# Reshaping an antibody interface with a bacterial SH3b protein

The target was an SH3b domain-containing protein from Streptomyces termitum: MAVKYYPVAPGYRLNVRSGPGTHYPVVRVLAEGATVPVHCQKPGEWVTGPYGTSCVWDSIGAGQYVSDSYVRTGSDGYVAPRCA

The starting binder was an antibody Fv: VH: EVKLHQSGAELVNPGASVKISCKAPGYTSSKLYIEWVKQRPGHGLEWIGEIFVRNGVTNYNEKFKDKATFTADTSSNTAYMQLSSLTSDDSAVYYCAKDFIAYWGQGTTVTVSS VL: DIELTQSPSSMYASLGERVTITCKASQDIYSLLNWFQQKPGKSPKTLIYHTDDLKDGVPSRFSGSGSGQDYSLIISSLEFEDMGIYYCLQFYSTLKTFGGGTKLELK

Structure prediction before any mutation:
Amino acid sequence: MAVKYYPVAPGYRLNVRSGPGTHYPVVRVLAEGATVPVHCQKPGEWVTGPYGTSCVWDSIGAGQYVSDSYVRTGSDGYVAPRCA
Amino acid sequence: EVKLHQSGAELVNPGASVKISCKAPGYTSSKLYIEWVKQRPGHGLEWIGEIFVRNGVTNYNEKFKDKATFTADTSSNTAYMQLSSLTSDDSAVYYCAKDFIAYWGQGTTVTVSS
Amino acid sequence: DIELTQSPSSMYASLGERVTITCKASQDIYSLLNWFQQKPGKSPKTLIYHTDDLKDGVPSRFSGSGSGQDYSLIISSLEFEDMGIYYCLQFYSTLKTFGGGTKLELK
């Protein structure tokens, strides 16, 4: 399956964490208008963002996670495989 | 699959306003955007803008920001587009859509009388 | 604004022919591109989502490909029911834009 890209909620900068929670270090910050590849998704810390409260985190690369509550996937559920 | 259902055709006078509805019954995601598209015969498709139904936040194509006004009713997953100060250039078929224009409503024809 | 240039603007093809319609974006859109078919008097019908995801109920003779700025819709063997106008849409930008359309007619 080819990896699909999804945009971050319009108007938001977004911290990329080294793991699925806000207690993990920020490894980079995505600028407004960013689009991310969602490789896999897994549960982590509950985060409230523009799309509501979610425990789903999106892996956008090795050691790179963003909260799904900021990603416009069109679904509250998983749109990519569960991370191993 | 959730289908989009639009209100019926409108025949209106120049200078009047019209309000078109778009319903997404049974949609359960908190990420519902309703998007609006204009098509004049022979003139292709133009994205008018979108509304995030959950909280009413809008994004307008600058071309239409003084023509179209979006509202939404979160409890019924219904979005509305009001077109104001109608002219013959506003005669078109208007579509609603969701999921990055992956699903289309049936269209609402607006005819502005001369 | 991200411009989408479709080619050709119109074409004639015979039943059974392989048809390729292209959509070129003015910048990288990261495969955030859909394809639609519209028949006279009907609303558009989504054929391909996200460059290459065939929508349910769309015949397997339709496929999509591309990356970066260059995208294609392919009909492997044209059928009578495939007449109509085909559009691409990019949704990388908040401001969504459509290609100008490709009218497909049978010889």

Binder residues are marked HC (heavy chain) or LC (light chain) and numbered sequentially along each chain. Unmarked residues belong to the target.

The site lay mostly in loops. The HC faced Y51 and the stretch from D68 to D76, including the positively charged R72. The LC faced the N-terminal end, around K4 and the strand residues Y5 and Y6, and also reached T35.

All structures and binding effects here were computed, not measured in a laboratory. Each candidate was built on the best design so far and compared with it.

## Around R72 and Y51

The first candidate combined HC F100E with LC K96R and was predicted to be strongly deleterious. HC F100 had rested against P7 and R72, while LC K96 sat near the like charge of R72. No reliable bound structure emerged for the candidate. Glutamate might seem a natural partner for R72, but it probably could not replace a ring's broad contact with proline and arginine.

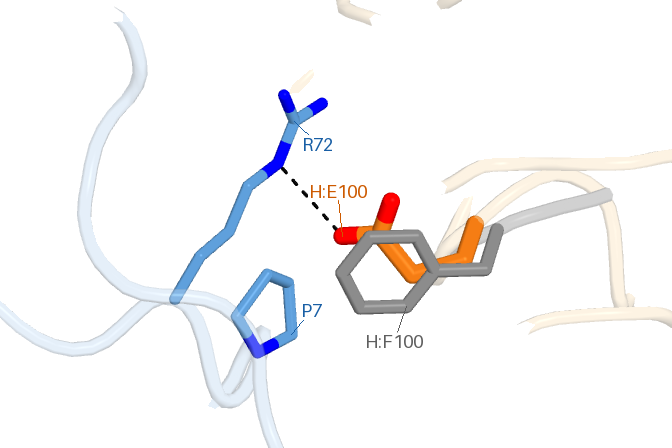
HC F100E beside target P7 and R72, with the old side chain in gray, the new one in orange and target residues in blue. These views use one predicted model apiece and draw its polar contacts as dashes; the text goes by what most predictions agree on, which may be fewer bonds.

Next came HC Y27R, T28V, E35R and F100W, also strongly deleterious in the prediction. HC Y27 had hydrogen-bonded to the G74 backbone, HC T28 had grazed D76, and HC E35 had grazed R72. The new complex could not be modelled with confidence. An added positive charge beside R72, or a bulkier ring against P7, could have been responsible.

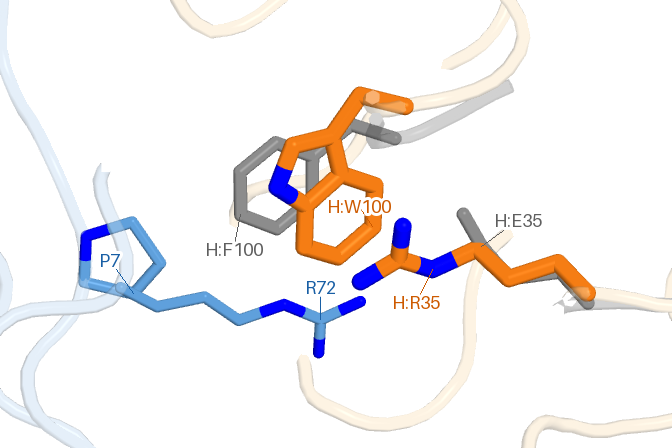
HC F100W and E35R, overlaid on the earlier design's pose, with target P7 and R72.

Pairing HC Y33D with LC Y92N was predicted to be highly deleterious. HC Y33 had hydrogen-bonded to Y51 and lain against both Y51 and R72, and LC Y92 had touched T35. The binding mode became uncertain, plausibly because short polar side chains could not cover the same surface as the rings.

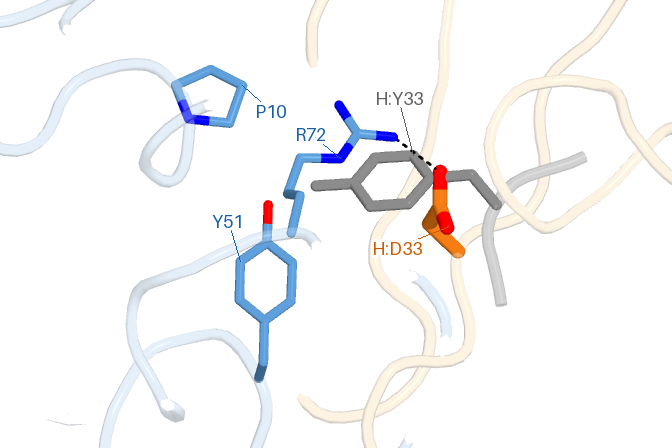
HC Y33D with target P10, Y51 and R72.

## The light chain at Y5

LC Y30L with L32Q was predicted to be beneficial. Both positions touched Y5 before and after, so neither an aromatic ring at LC 30 nor a hydrocarbon side chain at LC 32 seemed necessary.

Nearby, LC D52 traded its K4 salt bridge for a hydrogen bond to the A2 backbone, and LC D53 settled against M1 and K4. LC H50 lost a backbone hydrogen bond to K4, and LC Y92 left T35. The gain may have come from this reseating against the target's N-terminus. Both replacements were carried forward.

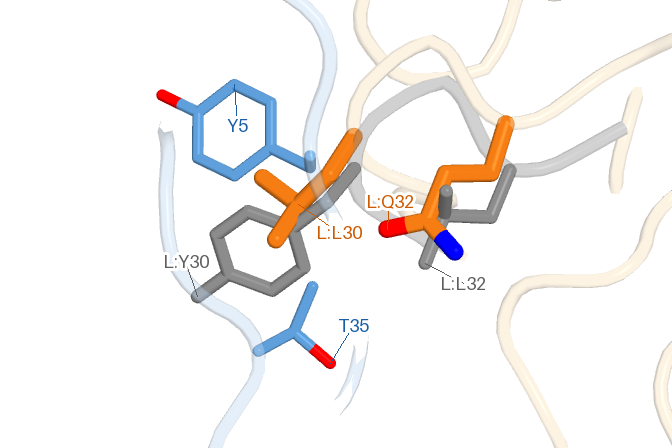
LC L32Q and Y30L with target Y5 and T35.

## CDR-H1 and the D68–D76 loop

For HC S30Y with K31Y, the prediction was strongly deleterious. HC S30 had hydrogen-bonded to D76 and the Y51 backbone. HC K31 had nestled against Y51, G74 and S75, forming a salt bridge with D68 and hydrogen bonds to T73 and the backbones of D68, V71 and S75. The candidate yielded no dependable structure. Tyrosine lacks lysine's charge and flexibility, and probably could not reproduce that network.

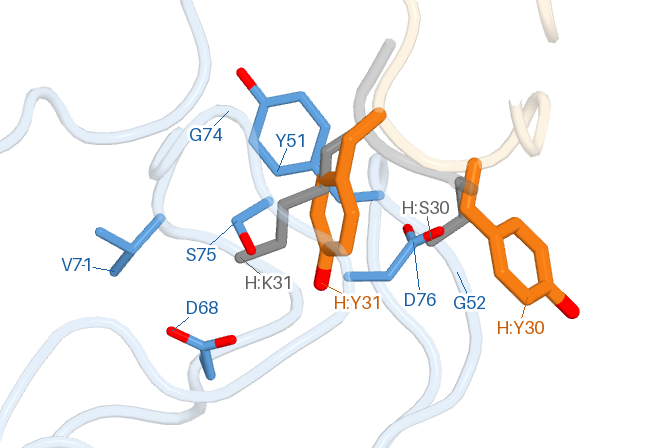
HC K31Y and S30Y with target Y51, G52, D68, V71 and G74 to D76.

A candidate carrying HC S30K and LC S31N was predicted to be beneficial. HC K30 gave up serine's hydrogen bonds to the Y51 backbone and to D76 through the side chain, but kept its backbone bond to D76 and leaned against that residue. LC N31 brushed A2, where serine had made no steady contact. A lysine near an aspartate may have helped electrostatically, although no salt bridge appeared. Both replacements were kept.

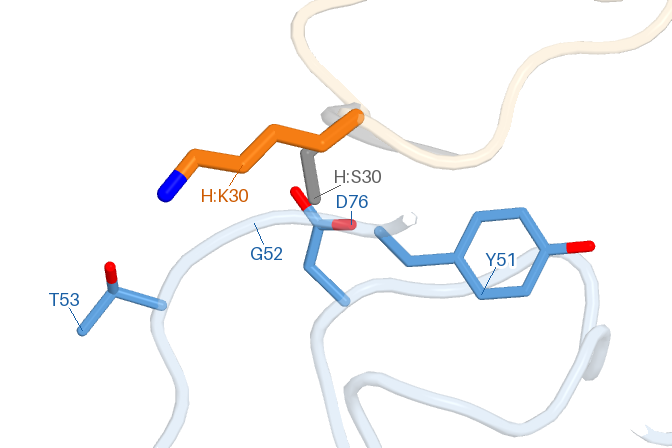
HC S30K with target Y51, G52, T53 and D76.

The combination of HC K31T, HC F52W, LC Q32M and LC D53W was predicted to be severely deleterious. HC T31 still touched Y51 and G74 and bonded to the S75 backbone, but lost the links to D68, V71 and T73. LC W53 stayed against M1 and K4 without aspartate's salt bridge.

HC W52 extended its contact from Y51 to P50, LC M32 reached T35 as well as Y5, and LC H50 and D52 regained their bonds to K4. These gains apparently could not offset the lost polar interactions.

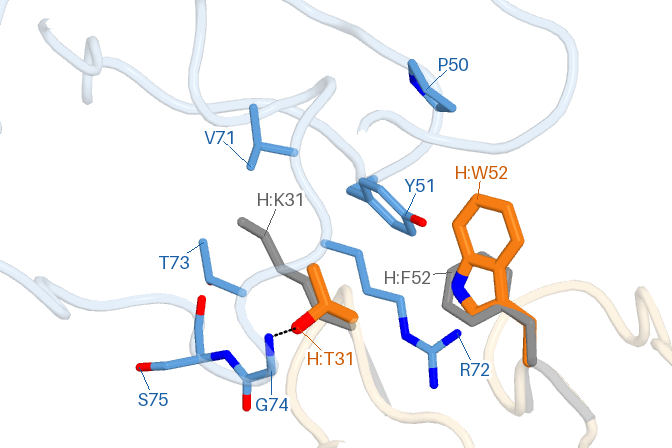
HC K31T and F52W with target P50, Y51 and V71 to S75.

HC K31H with LC D53L likewise came out as strongly deleterious in the prediction. Histidine touched a broad patch and bonded to the G74 and S75 backbones, yet lost the D68 salt bridge and the bonds to V71 and T73. LC L53 retained only nonbonded contact with K4. LC D52 took over the K4 salt bridge but released A2, and HC Y27 released G74. Broader contact seemed a poor substitute for well-placed charges, though both chains changed at once.

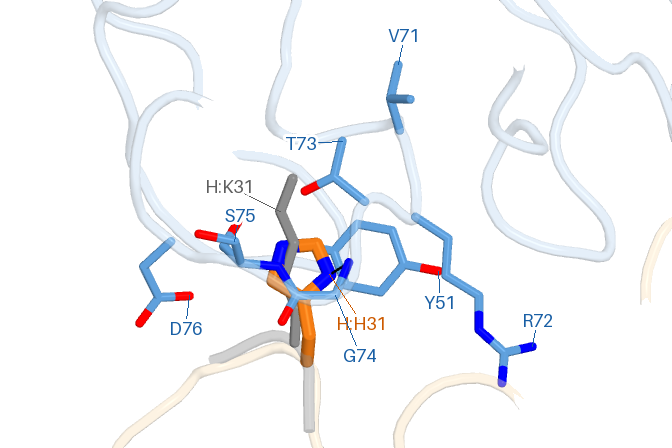
HC K31H with target Y51 and V71 to D76.

## The charges and rings facing R72

Together, HC E50M and F52P were predicted to be highly deleterious. HC M50 merely lay against R72, where glutamate had formed a salt bridge, and HC P52 lost the ring's contact with Y51. HC E35 picked up a salt bridge to R72 and HC N55 met Y51, but LC contacts with M1, A2 and Y6 fell away. Losing both a charge partner and a ring probably unsettled the wider interface.

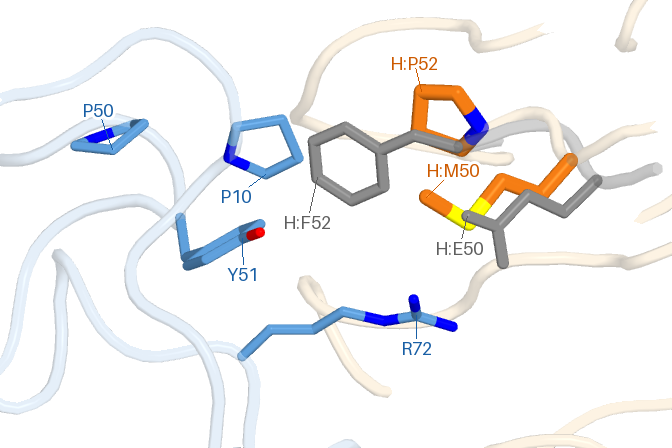
HC E50M and F52P with target P10, P50, Y51 and R72.

HC T28I, HC V57A, LC I29V and LC K96R were jointly predicted to be beneficial. Their own contacts did little to explain it: HC I28 still only grazed D76, HC A57 and LC V29 had no steady target contact, and LC R96 remained a positive charge near R72.

Elsewhere, HC Y27 lost its G74 bond, while HC E35 gained a salt bridge to R72, this time alongside that of HC E50. That pairing may have supplied the benefit. All four replacements were carried forward. The presence of LC K96R here also suggested that HC F100E had been the main problem in the first candidate.

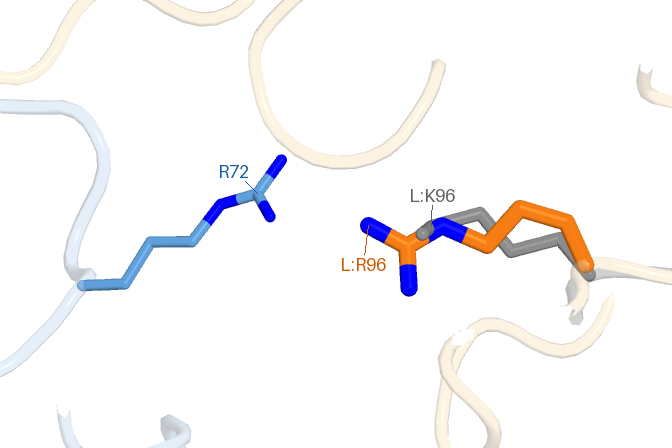
LC K96R beside target R72.

## The edge at D76 and the rings at Y51

The prediction for HC S29T with D99S was neutral. Threonine preserved serine's hydrogen bond to D76 and added contact with S75 and a bond to the D76 backbone. HC 99 only skimmed G74 in either form, and LC H50 gained a bond to the Y5 backbone. The extra contacts brought no clear advantage, and the best design so far stood.

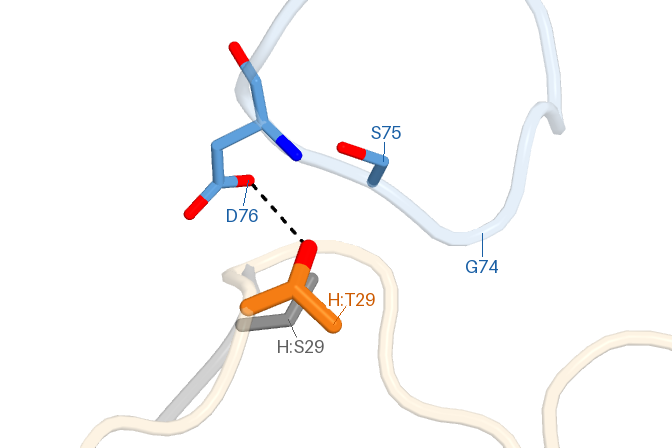
HC S29T with target G74, S75 and D76.

HC S29R with Y33S was predicted to be strongly deleterious. Arginine bonded to the G74 backbone and rested on D76 without forming a salt bridge. HC S33 lost Y51 and scarcely reached R72. HC F52 moved against R72, HC F100 exchanged P7 for T73, and LC contacts with A2 and Y6 weakened. Removing the tyrosine probably left a gap that its neighbors filled poorly.

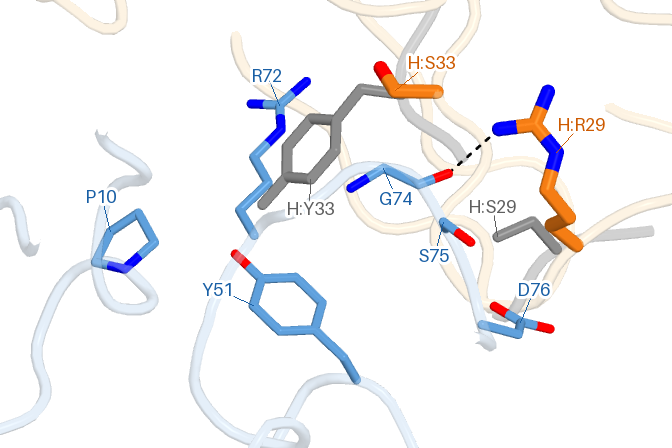
HC S29R and Y33S with target P10, Y51, R72 and G74 to D76.

A strongly deleterious prediction also followed HC S29F, HC K30S, HC Y33F and LC Q32I. The earlier residues had bonded to D76, the T53 backbone and Y51, with LC Q32 touching Y5. No trustworthy pose was obtained. Phenylalanine lacks the hydroxyl that HC S29 and Y33 had offered, a plausible cost, though the other replacements may have contributed.

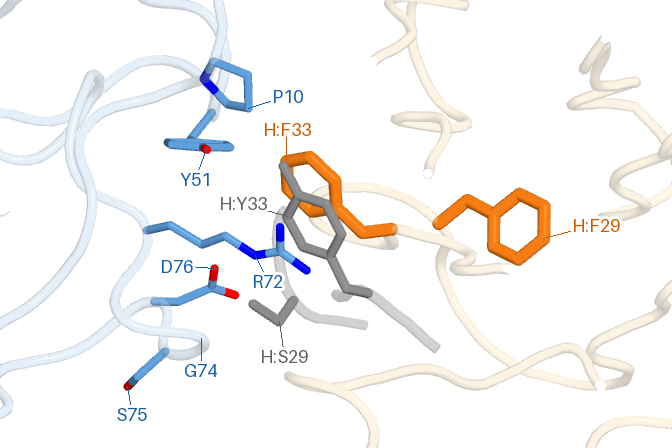
HC Y33F and S29F with target P10, Y51, R72 and G74 to D76.

HC S29H with F52Y was predicted to be neutral. Histidine lost the D76 hydrogen bond and made only faint contact, while tyrosine stayed against Y51 and added a bond to the P50 backbone. HC K31 gained a backbone bond to D76, and HC F100 reached T73. Either the changes balanced or neither mattered much, and the pair was not kept.

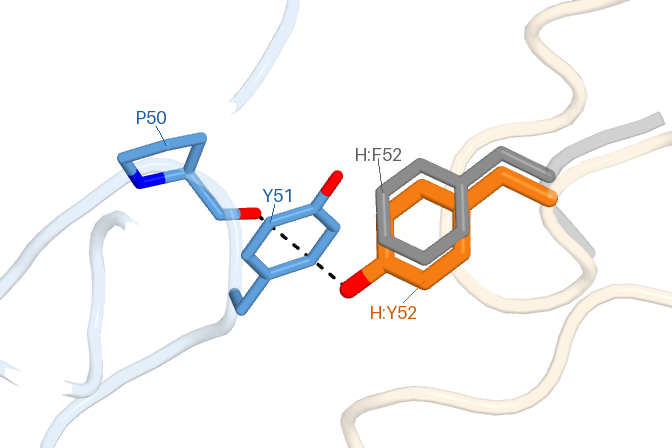
HC F52Y with target P50 and Y51.

HC K30N, K31Y, F52Y and D99Y were together predicted to be severely deleterious. The earlier residues had engaged T53 and D76, the D68 loop, Y51 and, faintly, G74. The candidate could not be placed reliably on the target. Since HC F52Y had just been tolerated, losing the HC K31 network was a likelier cause, though HC K30N and D99Y remained suspects.

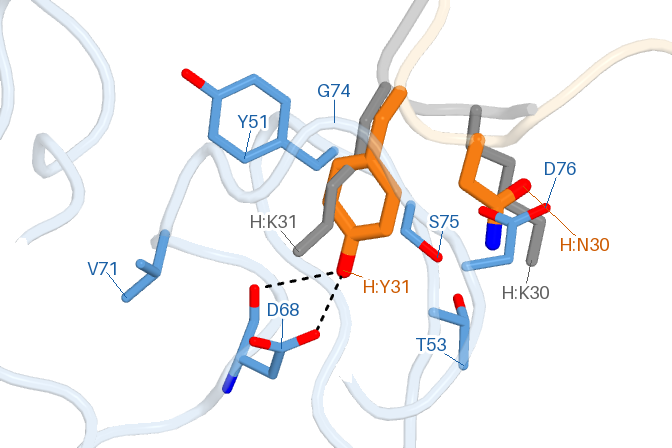
HC K31Y and K30N with target Y51, T53, D68, V71 and G74 to D76.

## What this target wants

The overall best design carried HC T28I, S30K and V57A, plus LC I29V, Y30L, S31N, L32Q and K96R. It was predicted to be far better than the start, with a confidently modelled interface.

Its sequence was: VH: EVKLHQSGAELVNPGASVKISCKAPGYISKKLYIEWVKQRPGHGLEWIGEIFVRNGATNYNEKFKDKATFTADTSSNTAYMQLSSLTSDDSAVYYCAKDFIAYWGQGTTVTVSS VL: DIELTQSPSSMYASLGERVTITCKASQDVLNQLNWFQQKPGKSPKTLIYHTDDLKDGVPSRFSGSGSGQDYSLIISSLEFEDMGIYYCLQFYSTLRTFGGGTKLELK

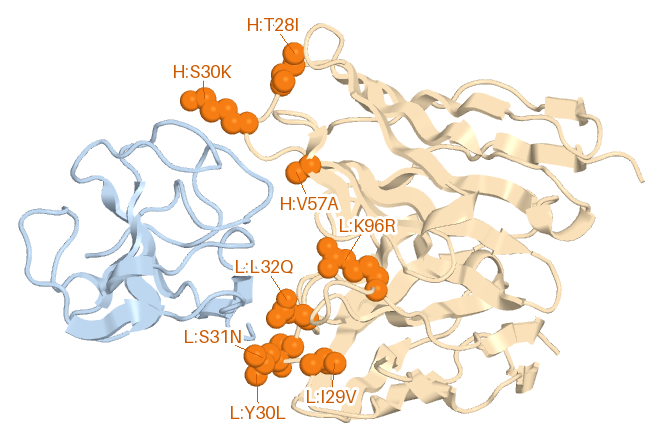
The final complex, with the target in pale blue, the binder in pale orange and side chains that differ from the start as orange spheres.

Because replacements always came in groups, the preferences at individual positions are inferences. The predictions favored lysine at HC 31, whose long, charged side chain reached D68 and the surrounding backbone. They favored acids at HC 35 and 50 to pair with R72, and rings around Y51, R72 and P7: tyrosine at HC 33, phenylalanine or tyrosine at HC 52, and phenylalanine at HC 100.

Near D76, lysine suited HC 30, while HC 29 accepted serine, threonine or histidine. On the light chain, the predictions favored leucine at LC 30 and glutamine at LC 32 against Y5, with aspartates at LC 52 and 53 holding the A2 backbone and K4.

The changes to avoid, by these predictions, were replacing HC K31, HC Y33 or HC F100, and removing the acids that faced R72 and K4. Added bulk or extra contacts never made up for those losses.